Fitting a nanobody to an NTF2 family protein

How can a binder cover oily side chains while also satisfying the acidic and polar groups beside them? That is the problem at this site on a nuclear transport factor 2 family protein from an Armatimonadota bacterium. Every structure and binding effect here is a computer prediction, not a measurement.

Target: MTTQEIAVTLVELCRAGKLDEAYPTLFADNAVHIEGTGEVTTGLSAILANAEAFDAETAVSDVTVQGPFVHGDQFALHYAMTMTTKATGASMPFAEVALYEVSNGKIVSEKFLYGVG

Starting nanobody: EVQLVESGGGLVQPGGSLRLSCAASGRTEGLLEMGWFRQAPGKGRELVASIDAIGDTKYYPDSVEGRFTISRDNAKRMVYLQMNSLRAEDTAVYYCAALYILSISHLRYYWGQGTQVTVSS

This is the structural model for those sequences.
Amino acid sequence: MTTQEIAVTLVELCRAGKLDEAYPTLFADNAVHIEGTGEVTTGLSAILANAEAFDAETAVSDVTVQGPFVHGDQFALHYAMTMTTKATGASMPFAEVALYEVSNGKIVSEKFLYGVG
Amino acid sequence: EVQLVESGGGLVQPGGSLRLSCAASGRTEGLLEMGWFRQAPGKGRELVASIDAIGDTKYYPDSVEGRFTISRDNAKRMVYLQMNSLRAEDTAVYYCAALYILSISHLRYYWGQGTQVTVSS
């Protein structure tokens, strides 16, 4: 898959609420997840474990994805959504930019940009 | 980094009361909710109260509903657990916890070190 094809597919899966399908389909097994704090999670299995924990604790709604913004082997997305904690029903807006790097037809890096304290 | 420090545990007789306190420091952005968990010997941790980041929404499981009250002071970054009508089965280590969003698909719990509550005659 080209970088453009990967980026479009990821946007479609995210808009459909199928990020769990995106990881095994589009990501390399050794992909890295980089938080806005600089913390790194290495490997697709660890990334999937984080995603599973996220889905267990929260529900998302009002999902908006802007992009893809593609340049070379990289692309960016903007995510916006409402998050609701399952335990309390409390809701809050959440938004971030994500930067992706592609190598050998797979996403090898995802980096998130958001404010840090 | 987020740090949580609990206080207020101790020994109390059945029917008695205790108030636990939790002081938070460090990162403020991304907080979803704070709460109290407890762990009795040989058991897993269980949630006993939670409160959202704004302080509008609270949750209690049936085992403590009507006896425990969570509250917070956002200016002091404090969370409290008022425990009334205590029973022997409330004996546990009580942990303050904070749930943060790091990014889409990534949450983080931060934990305090725990404070012992013992209910015994």

Numbering runs sequentially along each chain, without an antibody scheme. All edits are in the nanobody, and each mutant is built from and compared with the working design, the best so far.

1. Problem: CDR2's T57 grazes target T88. What does T to S at position 57 do? Solution: The mutant underperforms in silico. It has no reliable pose, and so faint a contact hardly explains why.

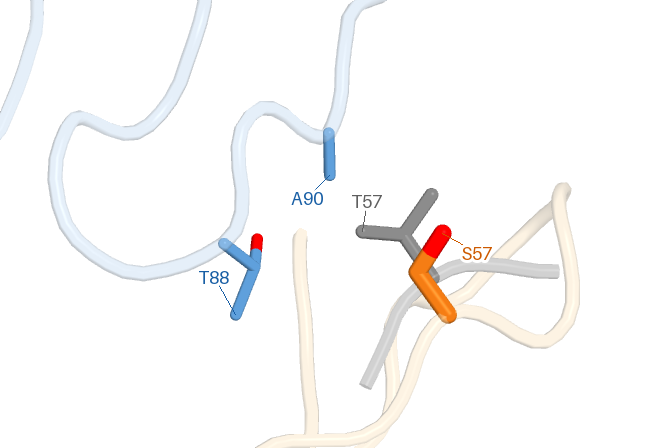
T to S at position 57 near target T88 and A90, with the old side chain gray, the new orange and the target blue. Here and below, any dashes link polar atoms that lie close in one sampled model; a bond that most other predictions lack is treated as absent in the text.

2. Problem: Consider E to D at position 29, L to D at 31 and S to T at 50. The old residues brush target G115 through G117, M92 and T88, respectively. How does the trio fare? Solution: It is expected to hurt. The binding arrangement becomes uncertain, and no single edit can be blamed.

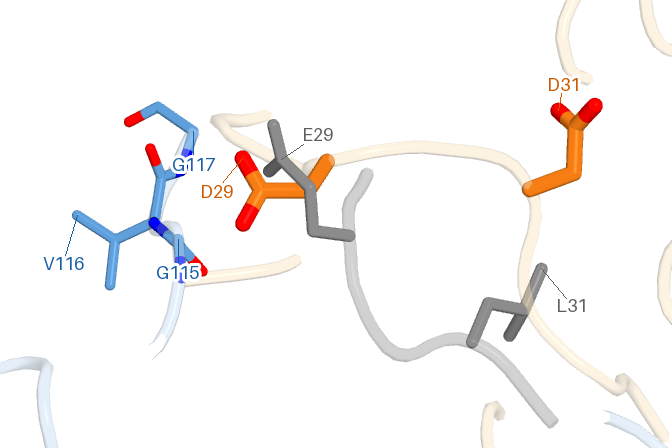
E to D at 29 and L to D at 31, overlaid on the earlier pose, near target G115, V116 and G117.

3. Problem: Y59 rests on target T88, S103 hydrogen-bonds to target H33 and E35, and I104 nestles against target L19, Y79, M81, E96 and F112. What about Y to E at position 59, S to M at 103 and I to T at 104? Solution: Together they underperform in silico, without a dependable pose. Lost hydrogen bonds or reduced hydrophobic bulk could be responsible.

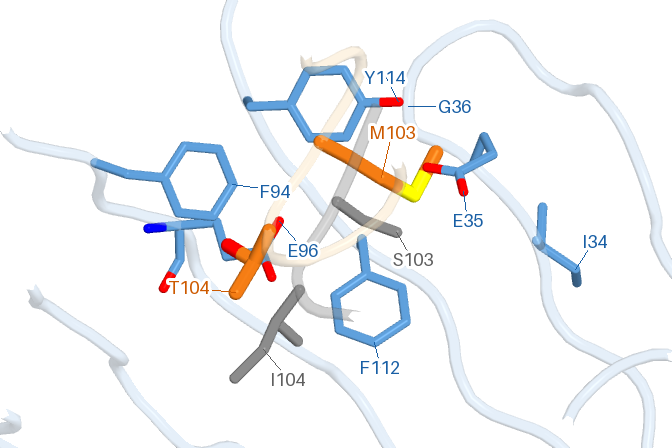
I to T at 104 and S to M at 103, overlaid on the earlier pose, near target E35, E96 and F112.

4. Problem: CDR3's L99 only skims target E57. What follows from L to Y at position 99? Solution: This mutant outperforms in silico and becomes the working design. Y99 hydrogen-bonds to target T58 and leans on T85, probably thanks to its longer reach and hydroxyl. Binder L32 and I101 also gain contacts with target S91 and F54, respectively, while I104 stops packing against target E96.

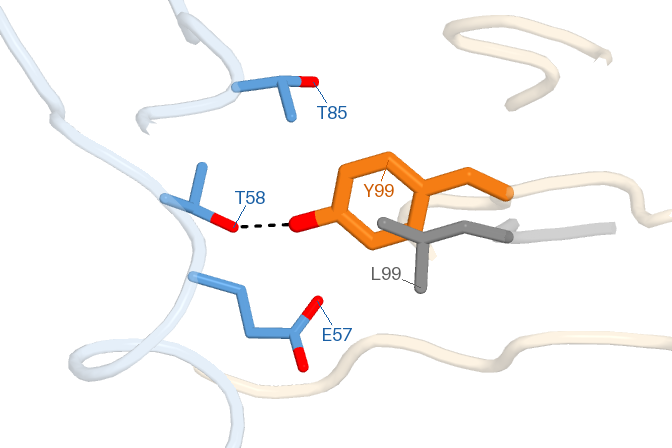
L to Y at 99, with target E57, T58 and T85.

5. Problem: CDR1's E33 hydrogen-bonds to target T85 and T88 and touches A90. How does E to S at position 33 compare? Solution: It is expected to hurt badly. No trustworthy pose emerges, and serine is probably too short to bridge the threonines.

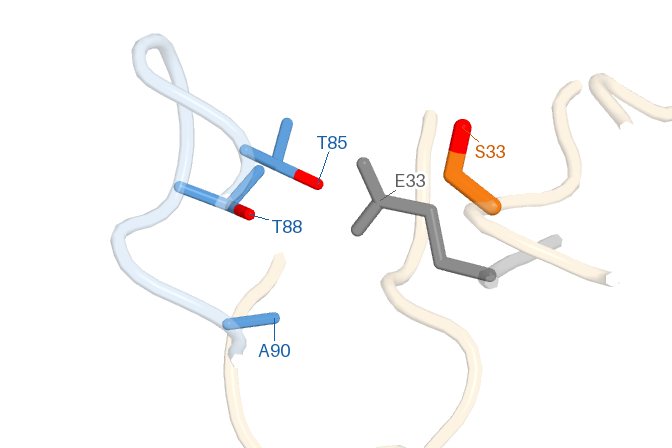
E to S at 33, with target T85, T88 and A90.

6. Problem: L32 lies against target S91 and M92, Y99 hydrogen-bonds to target T58, and R108 pairs with target E39. What of L to R at position 32, Y to F at 99 and R to A at 108? Solution: The combination underperforms in silico, its placement unclear. It adds charge beside a methionine and removes a hydroxyl and a salt-bridge partner, any of which might matter.

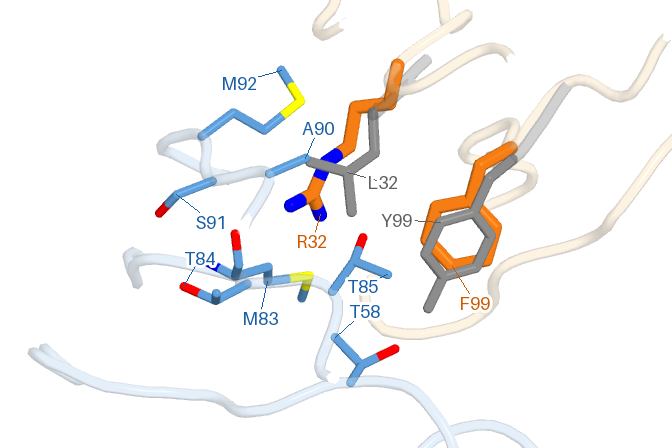
L to R at 32 and Y to F at 99, overlaid on the earlier pose, near target T58, T85 and M92.

7. Problem: E33 spans target T85 and T88. What happens with E to D at position 33, which keeps the charge on a shorter arm? Solution: The mutant underperforms severely in silico and has no reliable pose. Taken with the serine result, this suggests that reach matters and charge alone is insufficient.

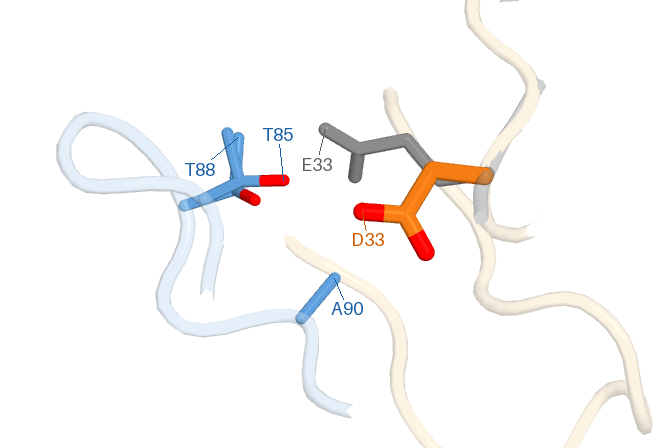
E to D at 33, overlaid on the earlier pose, near target T85, T88 and A90.

8. Problem: CDR3's S105 touches target A51, and their backbones share a hydrogen bond. What does S to Y at position 105 bring? Solution: It outperforms by a wide margin in silico and is carried forward. Y105 keeps that bond, adds one to the backbone of target D20, and contacts L19, D20, Y23, A51, F54 and D55. The ring likely fills space among the helices that serine leaves empty.

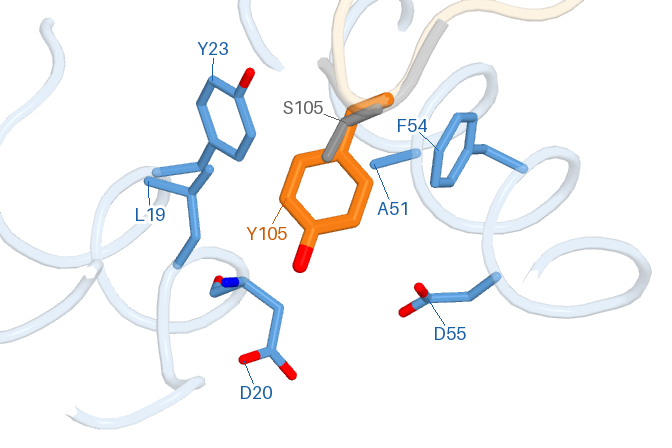
S to Y at 105, with target L19, D20, Y23, A51, F54 and D55.

9. Problem: CDR2's D52 sits against target A90. What is the effect of D to N at position 52, which removes its charge? Solution: The edit is expected to hurt greatly. N52 still touches A90, but binder Y105 loses its packing on target D20 and its backbone bond to A51. The local contacts do not explain this.

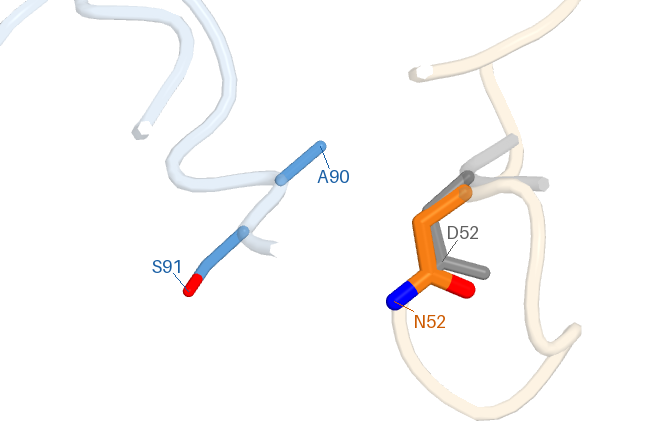
D to N at 52, with target A90 and S91.

10. Problem: Y105 lies among target L19, D20, Y23, A51, F54 and D55. How does Y to D at position 105 perform? Solution: It underperforms in silico. D105 retains its contacts with target L19 and A51, but abandons the aromatics and sits near the negative target D55. Lost coverage and repulsion probably both contribute.

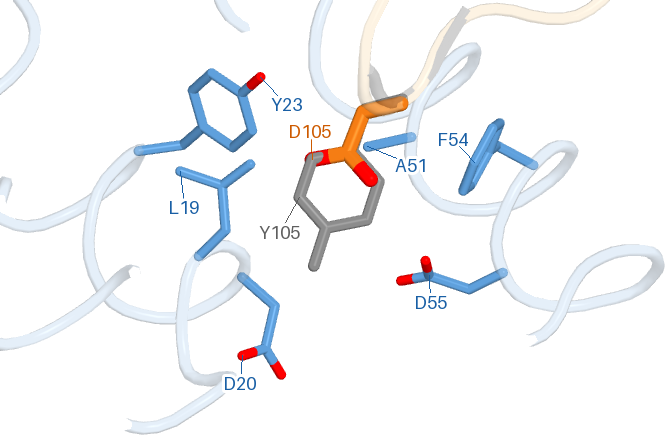
Y to D at 105, with target L19, Y23, F54 and D55.

11. Problem: CDR3's H106 touches and hydrogen-bonds to target E35 and N50. What comes of H to N at position 106? Solution: A large drop is predicted, so the edit is expected to hurt. The pose is uncertain, and asparagine may not reach both partners in this version of the loop.

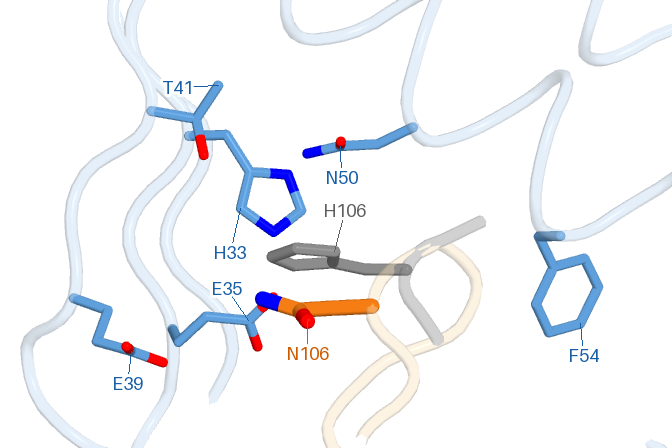
H to N at 106, with target E35 and N50.

12. Problem: E29 meets target G115, L32 meets target S91 and M92, and H106 links target E35 and N50. What about E to L at position 29, L to I at 32 and H to N at 106? Solution: The mutant underperforms heavily in silico, with no credible pose. The edit at 106 could account for this alone, so little is learned about the others.

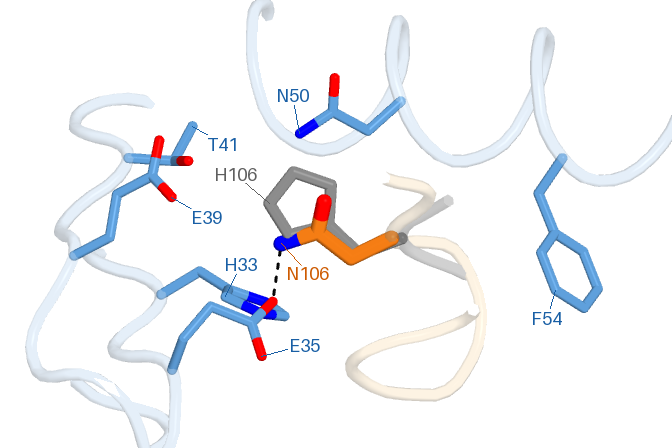
This mutant's H to N at 106, with target E35 and N50.

13. Problem: E29 touches target G115, S103 hydrogen-bonds to target H33 and E35, and Y105 covers the helical patch. What results from E to D at position 29, S to A at 103 and Y to R at 105? Solution: The set is expected to hurt considerably. R105 forms salt bridges with target D20 and D55 but leaves Y23. A103 bonds to target E35 only through its backbone, and D29 still touches G115. The new charge pairs apparently cannot offset the combined losses.

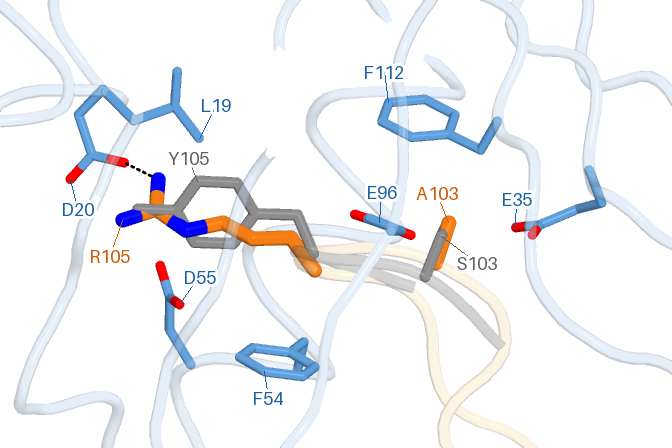
Y to R at 105 and S to A at 103, with target D20, E35 and D55.

14. Problem: H106 bonds to target E35 and N50, L107 rests on target F54, and Y109 hydrogen-bonds to target E57. How do H to N at position 106, L to S at 107 and Y to R at 109 fare together? Solution: They outperform in silico, and all three join the working design. N106 bonds only to E35, S107 grazes F54, and R109 forms a salt bridge with E57. Binder E33 and Y105 lose hydrogen bonds to target T85 and D20, respectively. The salt bridge may contribute, but no edit can be credited separately. Given its poor showing alone, N106 seems to depend on its neighbors.

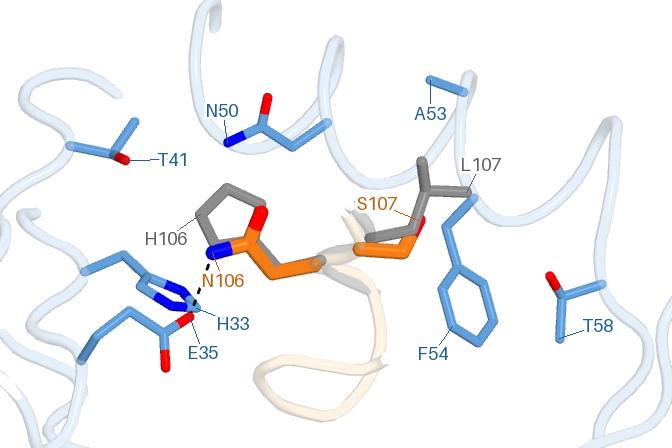
H to N at 106 and L to S at 107, with target E35, N50 and F54.

15. Problem: S103 hydrogen-bonds to target H33 and E35 beside F112. What does S to L at position 103 do? Solution: It underperforms sharply in silico, and no firm pose is found. Leucine has no hydroxyl and may crowd this spot, consistent with the earlier mutants carrying methionine or alanine, which also lack one.

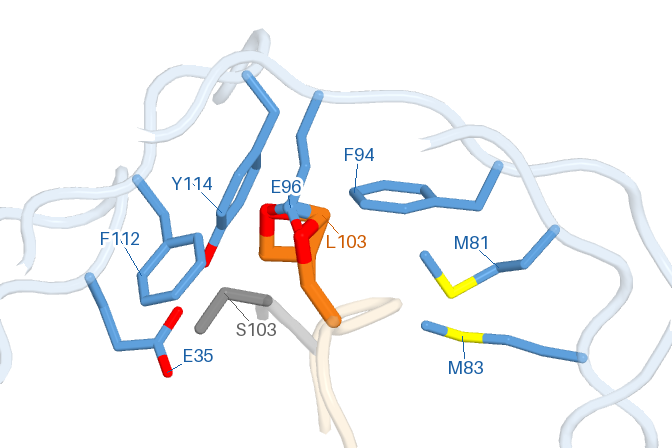
S to L at 103, with target E35, F94 and F112.

16. Problem: L32 contacts target T85, S91 and M92. What follows from L to Y at position 32? Solution: This is expected to hurt substantially. Y32 touches target M83 and M92 and bonds to the M83 backbone, while binder L102 and N106 gain packing on target E35. However, binder E33 stops packing against target T88 and A90, and binder D52 leaves A90. The larger ring may push that target loop away.

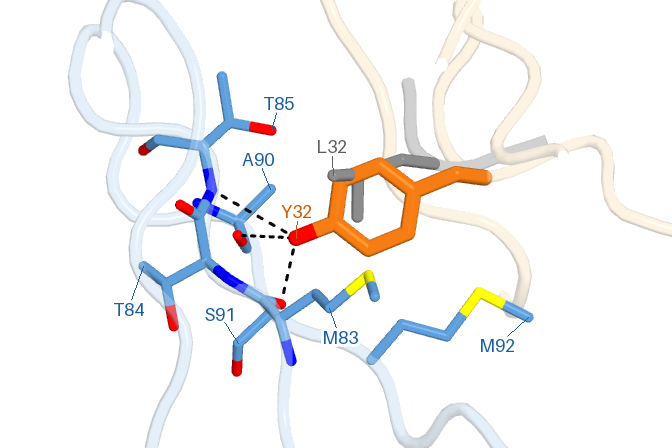
L to Y at 32, with target M83, S91 and M92.

17. Problem: D52 still touches target A90. How does D to N at position 52 fare in the current working design? Solution: The two are about level in silico, and the edit is not kept. N52 maintains the contact, and binder E33 regains its bond to target T85. The contrast with mutant 9 suggests that this edit's effect depends on the rest of the binder.

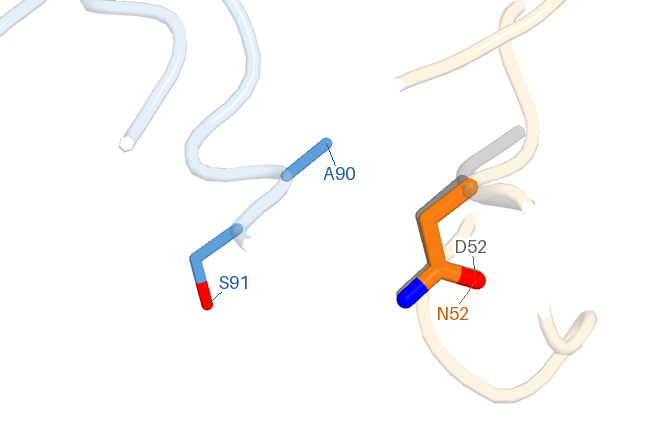
D to N at 52 in the later working design, with target A90 and S91.

The best design is mutant 14, carrying Y99, Y105, N106, S107 and R109. It far outperforms the start in silico, with a confidently modelled interface.

Final nanobody: EVQLVESGGGLVQPGGSLRLSCAASGRTEGLLEMGWFRQAPGKGRELVASIDAIGDTKYYPDSVEGRFTISRDNAKRMVYLQMNSLRAEDTAVYYCAAYYILSIYNSRRYWGQGTQVTVSS

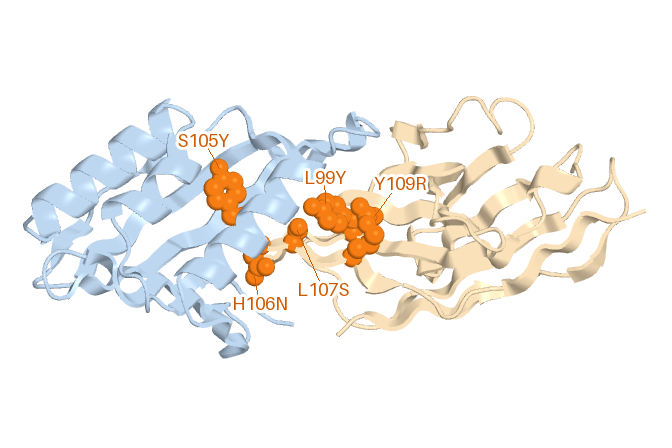
The final complex, with the target pale blue, the binder pale orange and side chains that differ from the start as orange spheres.

What does this target want? The predictions favor an interface carried mainly by CDR3. Tyrosine at 105 covers the helical patch around target L19, Y23 and F54, and tyrosine at 99 reaches target T58. Hydrophobic I101 and I104 meet the target's methionines and phenylalanines, while small, polar S103 serves target H33 and E35. Arginines at 108 and 109 pair with target E39 and E57, though neither is tested alone. In CDR1, the predictions favor leucine at 32 and the full reach of glutamate at 33.

They disfavor shortening 33, bulky side chains at 103, tyrosine at 32 and an acid at 105. Asparagine at 52 or 106 is best judged together with the sequence around it.